Interviewer: The target is a PRC-barrel domain protein from Luteimonas: MPDLFRPLSSRLLLALVLATAATACSGPAAPGAGAATAQAELDPILADPQPGDLYAAEVTHFSGVSFGDNEDRKAYGLMKVREVTADQVMVITEMGAWPKGRGAVNELRGDLSEITWDEQEVIPLYRNELAGLVADGKILEVRRLDAE

The starting design is this minibinder: EEEEDEEYFELVLEIYLEYMERQPERGRREFYDFFNFLYFFMSRRGASSAAFFRVMFRKLRLFVEDEE

Structure prediction before any mutation:
């Protein structure tokens, strides 16, 4: 077994491959359907995004920040929606990051005070790609704060 | 402003010493790994040292609370 996928992949990789390969355009009448039908299950917050919404995400996928040519190291953090247009969601990211997605998810669920945002880098996301980003593990969890 | 930078540095140091008291060997490695990760990430974004220590303090506080 290649060590690339060994810790989490021996059983899960087969399921993901079958789901993505078998279901790319299948309808719901095919119960093995995967990513294509998952578009209909998009979180309502992502289906109707609003300014102020928060995403726990793999920020190295979205931001221009990289760990350099010698590593595919990933970083996770929060993104905040600044503006929504007909086809895009404009987000900013927090200045810091976590080395693991659990850190970003825990931050999203916890105390959100005093976050330092990178106001200089606004990142456009296409609304029709949000479901794919969730399916690919690039957006891990979303949260809408209560009104004051 | 210069006093604000020193305040966050001291807060980070305080958390480090508390963590080392409870887990001297593991705490040292975990602190260095997270410190280097965050420093590298924020340096690539052009963050100031003041911003780094402020963010480091906040994240260390959250990290200690979520340690499992």
């Amino acid at each position: 077994m290649p060590d690339l996928f060994r810790p989490l992949s021996s059983r899960l990789l087969l399921a993901l491959v079958l789901a993505t390969a078998a279901t790319a355009c299948s309808g719901p009448a095919a119960p093995g359907a995967g990513a294509a039908t998952a578009q209909a299950e998009l979180d309502p917050i992502l289906a109707d995004p609003q300014p102020g919404d928060l995403y726990a995400a793999e920020v190295t996928h979205f931001s221009g920040v990289s760990f350099g040519d010698n590593e595919d190291r990933k970083a996770y953090g929060l993104m905040k929606v600044r503006e929504v247009t007909a086809d895009q969601v404009m987000v900013i990211t927090e200045m810091g990051a976590w080395p693991k997605g659990r850190g970003a998810v825990n931050e999203l669920r916890g105390d959100l005070s005093e976050i330092t945002w990178d106001e200089q880098e606004v990142i456009p996301l296409y609304r029709n790609e949000l479901a794919g980003l969730v399916a690919d593990g690039k957006i891990l969890e979303v949260r809408r704060l209560d009104a004051e | 402003e210069e006093e604000e930078d020193e305040e966050y540095f001291e807060l980070v140091l305080e958390i480090y010493l508390e963590y080392m008291e409870r887990q001297p060997e593991r705490g040292r490695r975990e602190f260095y790994d997270f410190f280097n990760f965050l420093y590298f990430f924020m340096s690539r974004r052009g963050a100031s040292s003041a911003a780094f220590f402020r963010v480091m303090f906040r994240k260390l506080r959250l990290f200690v609370e979520d340690e499992e």

How does it sit?

Designer: Binder helix 2 lays F34, F37 and F41 across the target's loops around F67 and M95 to P99, while R45 reaches target D118 and E121. From helix 3, R58 and K59 pair with target E107. Every structure and binding outcome here is computed, not measured.

Interviewer: Binder F41 rests against target V59, V65, F67 and A75, L62 against W98, and F63 grazes W98. Quick check on F41->Y/L62->F/F63->Q: predicted gain, loss, or wash?

Designer: A large predicted loss, with no reliable placement. Reshaping both neighbors of target W98 may be responsible, but the mutations can't be separated.

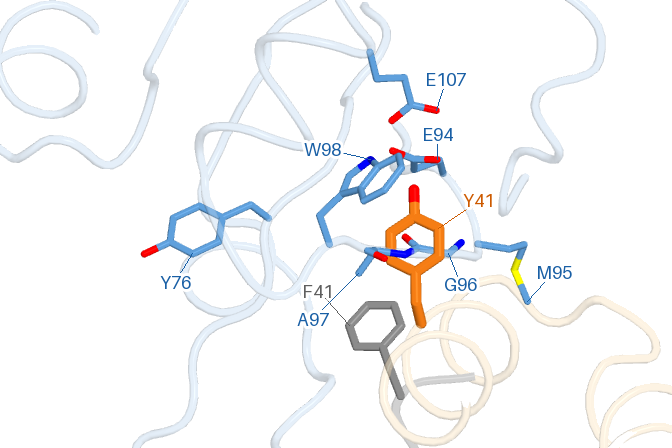
F41->Y on the earlier pose near target G96, A97 and W98, with old side chains gray, new ones orange and target residues blue. Dashes in these pictures mark polar contacts in a single prediction; the discussion ignores those that don't recur across predictions.

Interviewer: F37 nestles among target F67, R73, A75 and A97 to P99; L38 meets target G96, and F40 target F67. Is F37->P/L38->A/F40->W worth synthesizing for tighter binding?

Designer: No, it's predicted to bind far worse and finds no dependable pose. Proline removes a well-surrounded ring and probably distorts helix 2.

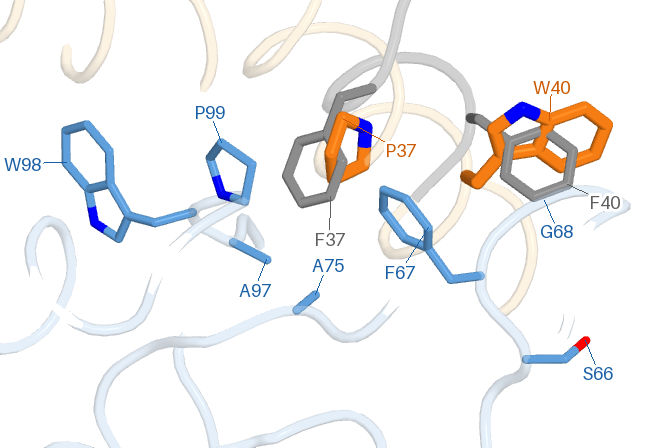
F37->P/F40->W near target F67, A75 and W98.

Interviewer: F40 touches target F67, M42 target M95 and G96, and F63 brushes target W98. Does F40->M/M42->I/F63->M tighten or loosen the modelled complex?

Designer: It loosens it greatly, leaving the placement uncertain. Branched isoleucine may fit less easily than flexible methionine.

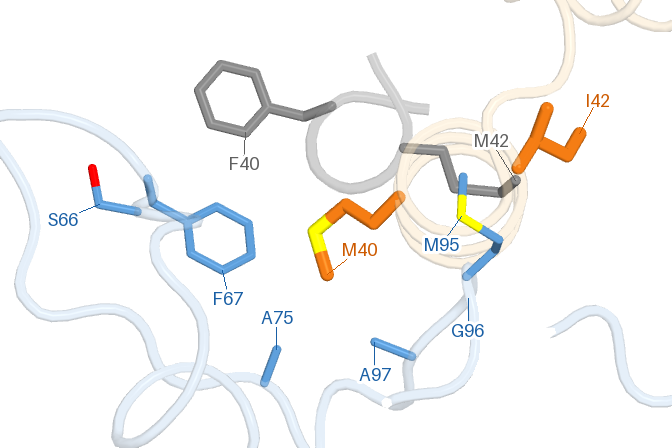
F40->M/M42->I on the earlier pose near target F67 and M95.

Interviewer: Take F41 again, plus R45, which bridges target D118 and E121 and hydrogen-bonds to T93 and E94's backbone. F41->Y/R45->K: gain, loss, or wash?

Designer: A predicted gain, making this the incumbent. The pose shifts, tyrosine keeps the same neighbors, and lysine keeps both salt bridges while losing the backbone bond. Contacts don't explain the gain, but tyrosine evidently can fit here.

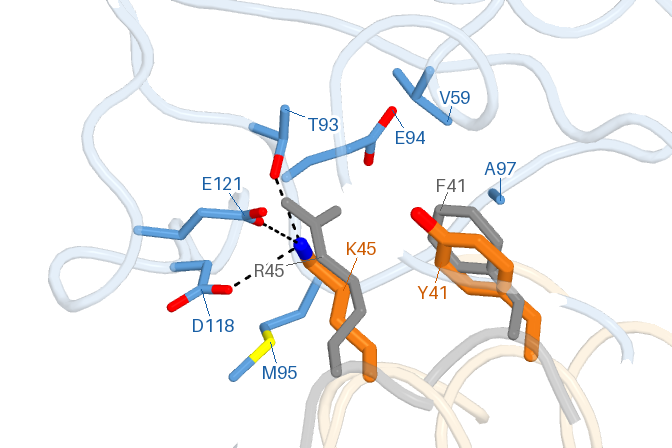
F41->Y/R45->K in the new pose near target V59, D118 and E121.

Interviewer: R58 pairs with target E107 and bonds to the backbone of D111 and S113. K59 pairs with target E94 and E107; G46 has no steady partner. Is G46->W/R58->W/K59->N worth making?

Designer: No, predicted binding is far worse, without a credible pose. Removing two positive charges from an acidic patch is a plausible cause.

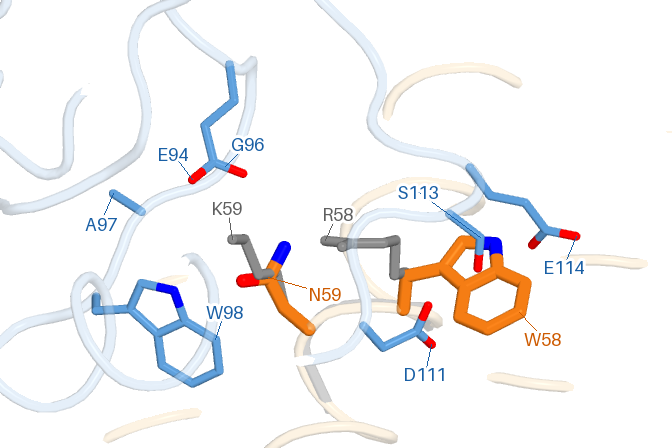
R58->W/K59->N on the earlier pose near target E94, D111 and S113.

Interviewer: V55 touches target M95 and T116, and L62 target W98; E6 and S43 make no lasting contact. What does E6->R/S43->K/V55->T/L62->I do to the modelled complex?

Designer: It tightens it, giving a new incumbent. In a shifted pose, T55 keeps target M95 and I62 keeps W98. Binder A51 gains target M95, while R61 loses its bridge to target D111. Added positive charge might suit this acidic target, though neither new charge makes steady contact.

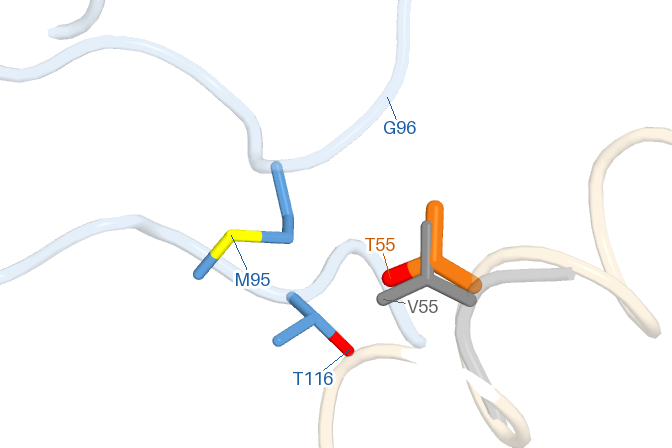
V55->T in the new pose near target M95 and T116.

Interviewer: K59 still bridges target E94 and E107, while F40 and D66 now lack steady partners. Your call on F40->A/K59->H/D66->M?

Designer: A predicted gain, so all three carry forward. The pose shifts, and H59 hydrogen-bonds to target E94 and lies against G96 to W98. M66 reaches target W98 and N106. Extra packing around that tryptophan may outweigh the lost salt bridges.

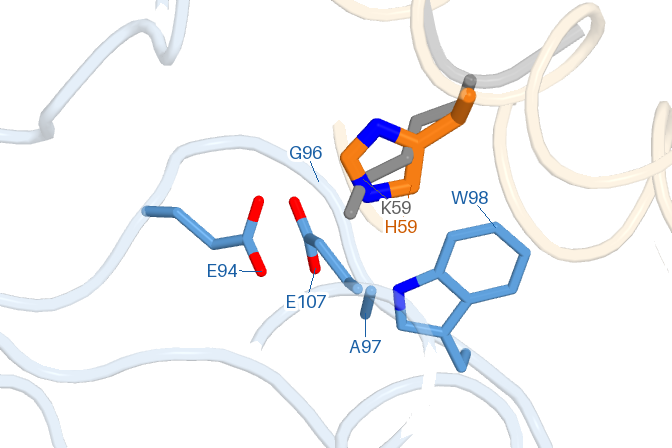
K59->H near target E94, W98 and E107.

Interviewer: F37 and Y41 flank target A75 and A97, L38 meets target G96, and R58 holds target E107 and nearby backbone. Would F37->V/L38->F/Y41->F/R58->Y be worth synthesizing?

Designer: No, it's predicted to bind worse. The pose moves and contacts form elsewhere, but V37 misses target A97 and W98. Y58 hydrogen-bonds to target E107 without arginine's salt bridge or backbone bonds. Either loss could matter.

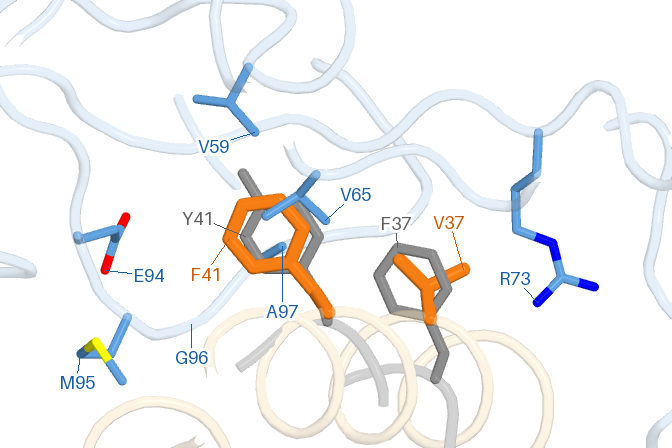
F37->V/Y41->F in the new pose near target V59, R73 and A97.

Interviewer: H59 bonds to target E94, I62 touches target W98, and E1 and L60 have no regular partners. Does the model tighten or loosen with E1->M/H59->K/L60->I/I62->L?

Designer: It loosens. K59 regains both salt bridges but loses target A97, and L62 touches target W98 and E107. Histidine's fit may matter more than charge, although it isn't tested alone.

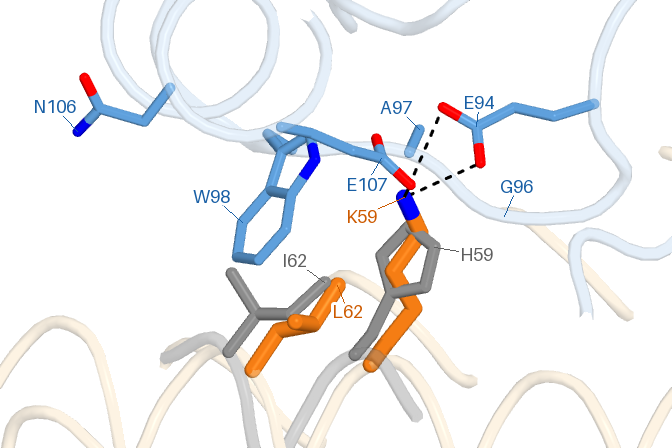
H59->K/I62->L near target E94, W98 and E107.

Interviewer: F37 and R58 sit as before, M66 touches target W98 and N106, and E67 skims target R102. F37->Y/R58->K/M66->Q/E67->M: gain, loss, or wash?

Designer: A large predicted loss, with no trustworthy pose. The added hydroxyl may crowd position 37, and lysine can't easily reproduce arginine's spread of hydrogen bonds.

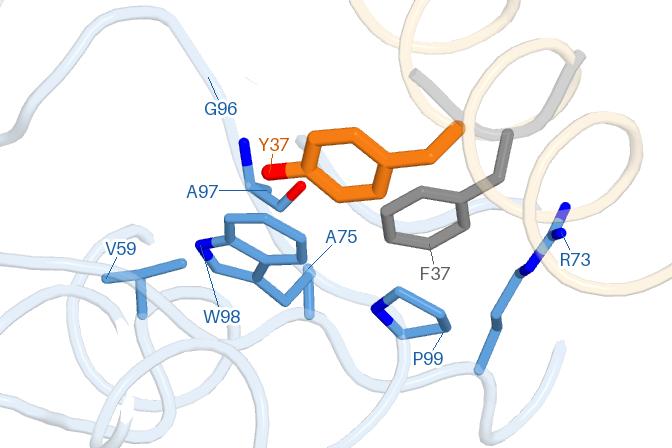
F37->Y on the earlier pose near target R73, A75 and P99.

Interviewer: R44 leans on target F67; Y19, in helix 1, has no steady target contact. Is Y19->D/R44->G worth making?

Designer: No, it's expected to bind far worse. G44 loses that contact, though binder M42 gains target G96. Glycine may weaken helix 2, and aspartate may disturb the binder's own packing.

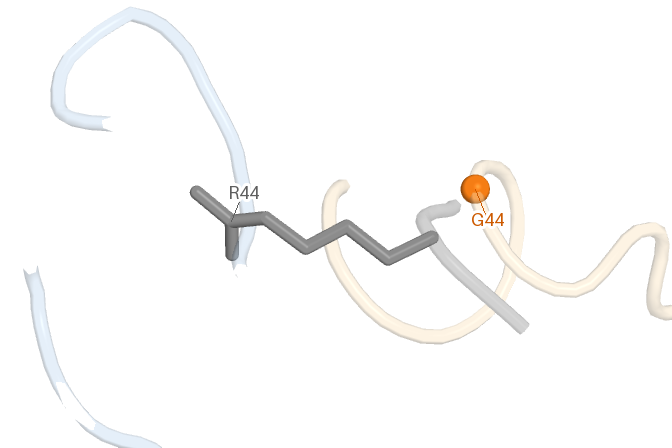
R44->G in the new pose, with no target residue close enough to draw.

Interviewer: F34 covers target W98 and P99, L38 meets target G96, R54 bonds to target T116, and E67 skims target R102. Tighter or looser with F34->L/L38->I/R54->P/E67->D?

Designer: Looser, in the model. L34 keeps its partners, but I38 loses target G96 and D67 has no steady contact. Binder T55 takes over the bond to target T116, yet proline probably strains helix 3.

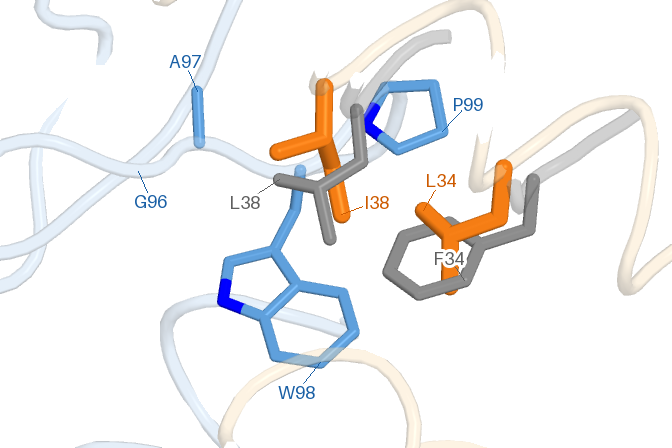
F34->L/L38->I near target G96, W98 and P99.

Interviewer: F37 and L38 line target G96 to P99, and K45 bridges target D118 and E121. What about F37->Y/L38->A/K45->Y?

Designer: A large predicted loss; no convincing pose emerges. Tyrosine can't supply lysine's salt bridges, and alanine offers less packing. F37->Y again has company, so its share is unclear.

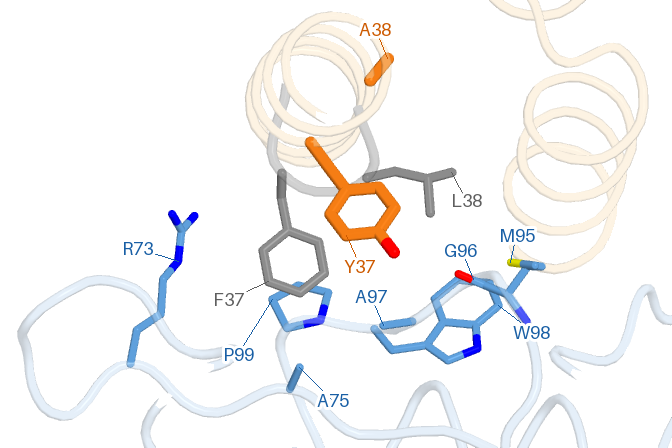
F37->Y/L38->A on the earlier pose near target A75, G96 and W98.

Interviewer: A47 touches target M95, I62 target W98, and E67 just reaches target R102. Should I synthesize A47->S/I62->K/E67->F?

Designer: No, its predicted binding is weaker. S47 loses target M95 and F67 on the binder finds no partner. K62 still touches target W98, but these hydrophobic spots may prefer nonpolar neighbors.

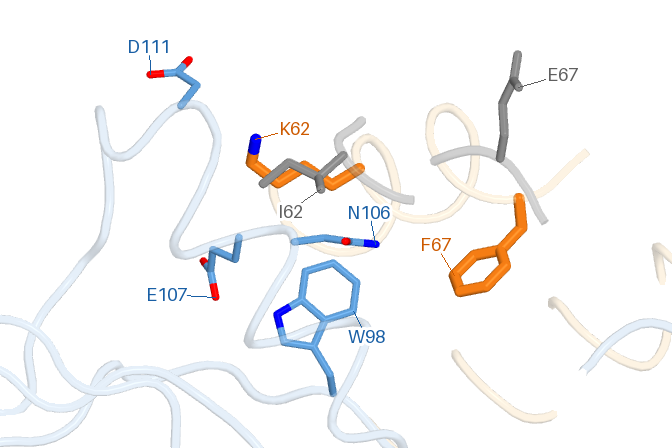
I62->K/E67->F near target W98, N106 and E107.

Interviewer: R28 and D33 lack steady target contacts, and R44 rests on target F67. Does R28->K/D33->E/R44->G tighten or loosen the complex?

Designer: It's predicted to loosen it. G44 only grazes target V65 and S66. Both mutants with this glycine lose, suggesting R44 matters; the earlier, steeper drop may reflect Y19->D.

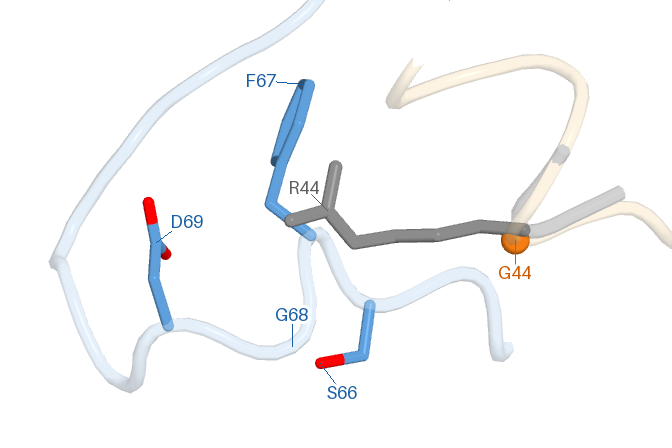
R44->G near target S66 and F67.

Interviewer: K45 bridges target D118 and E121, H59 bonds to target E94, M66 touches target W98, and E68 pairs with target R102. Gain, loss, or wash for K45->H/H59->I/M66->Y/E68->D?

Designer: A large predicted loss, with the pose unresolved. Histidine is shorter than lysine and mostly neutral, and isoleucine's side chain can't hydrogen-bond, so two polar anchors probably go together.

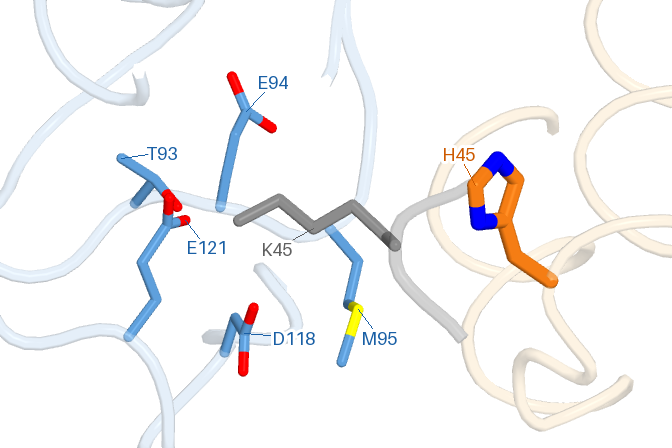
K45->H on the earlier pose near target T93, D118 and E121.

Interviewer: A51 touches target M95, while F35 and F53 have no steady target partners. Is F35->Y/A51->E/F53->A worth making?

Designer: Yes, it's predicted to bind better and becomes the incumbent. The pose shifts, and E51 spans target M95 and T116. Its longer side chain may help, though Y35 and A53, still without steady contacts, could act through the fold.

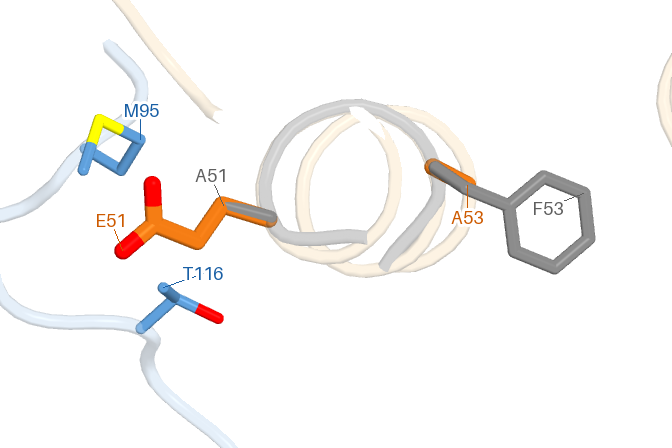
A51->E/F53->A in the new pose near target M95 and T116.

Interviewer: F37 and Y41 lie among target F67, A75 and A97, and R54 bonds to target T116. How does the modelled complex respond to F37->L/Y41->L/R54->Y?

Designer: It loosens sharply and shifts. Y54 bonds to target E114, but L37 loses target A97 and W98, and L41 retains only target F67 and A97. Leucines seem too small to replace those rings.

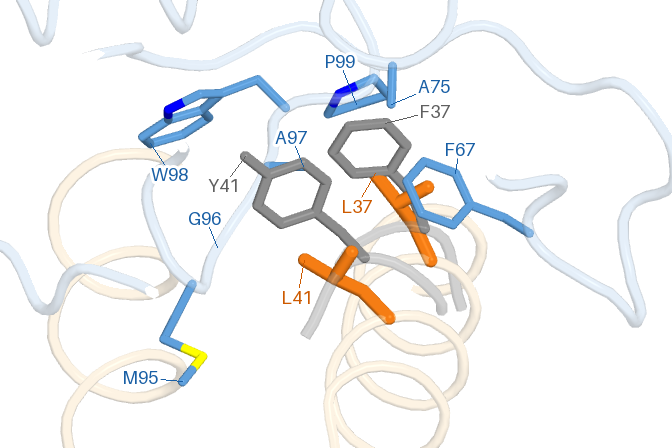
F37->L/Y41->L in the new pose near target F67, A75 and W98.

Interviewer: Which design comes out best?

Designer: The incumbent completed by F35->Y/A51->E/F53->A, with a confidently modelled interface and far better predicted binding than the start: EEEEDREYFELVLEIYLEYMERQPERGRREFYDFYNFLYAYMKRKGASSAEFARTMFRHLRIFVEMEE

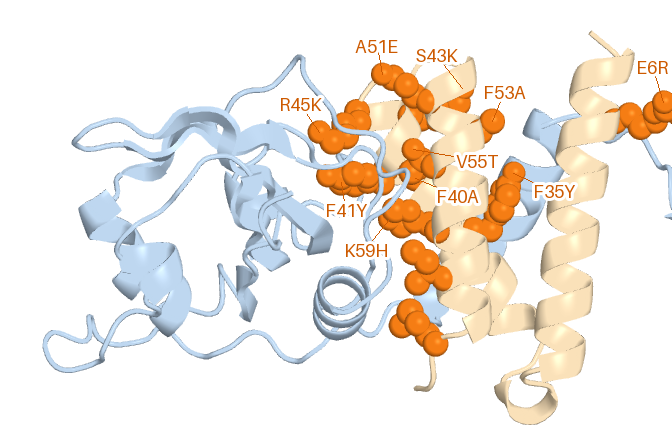
The final complex, target pale blue and binder pale orange, with side chains that differ from the start as orange spheres.

Interviewer: So what does this target want?

Designer: The predictions favor aromatic rings at binder positions 37 and 41, phenylalanine and tyrosine here, between target F67 and A97. They favor hydrophobic cover for target W98 from F34, I62, F63 and M66, with L38 on target G96. Around that core, they favor a long positive side chain at 45 for target D118 and E121, arginine at 58 for target E107 and nearby backbone, histidine at 59 for target E94, and R44 beside target F67.

They disfavor shrinking the central rings, removing the charges at 45 or 58, and putting proline or glycine into the contacting helices. Since mutations always come in groups, each single-position preference remains an inference.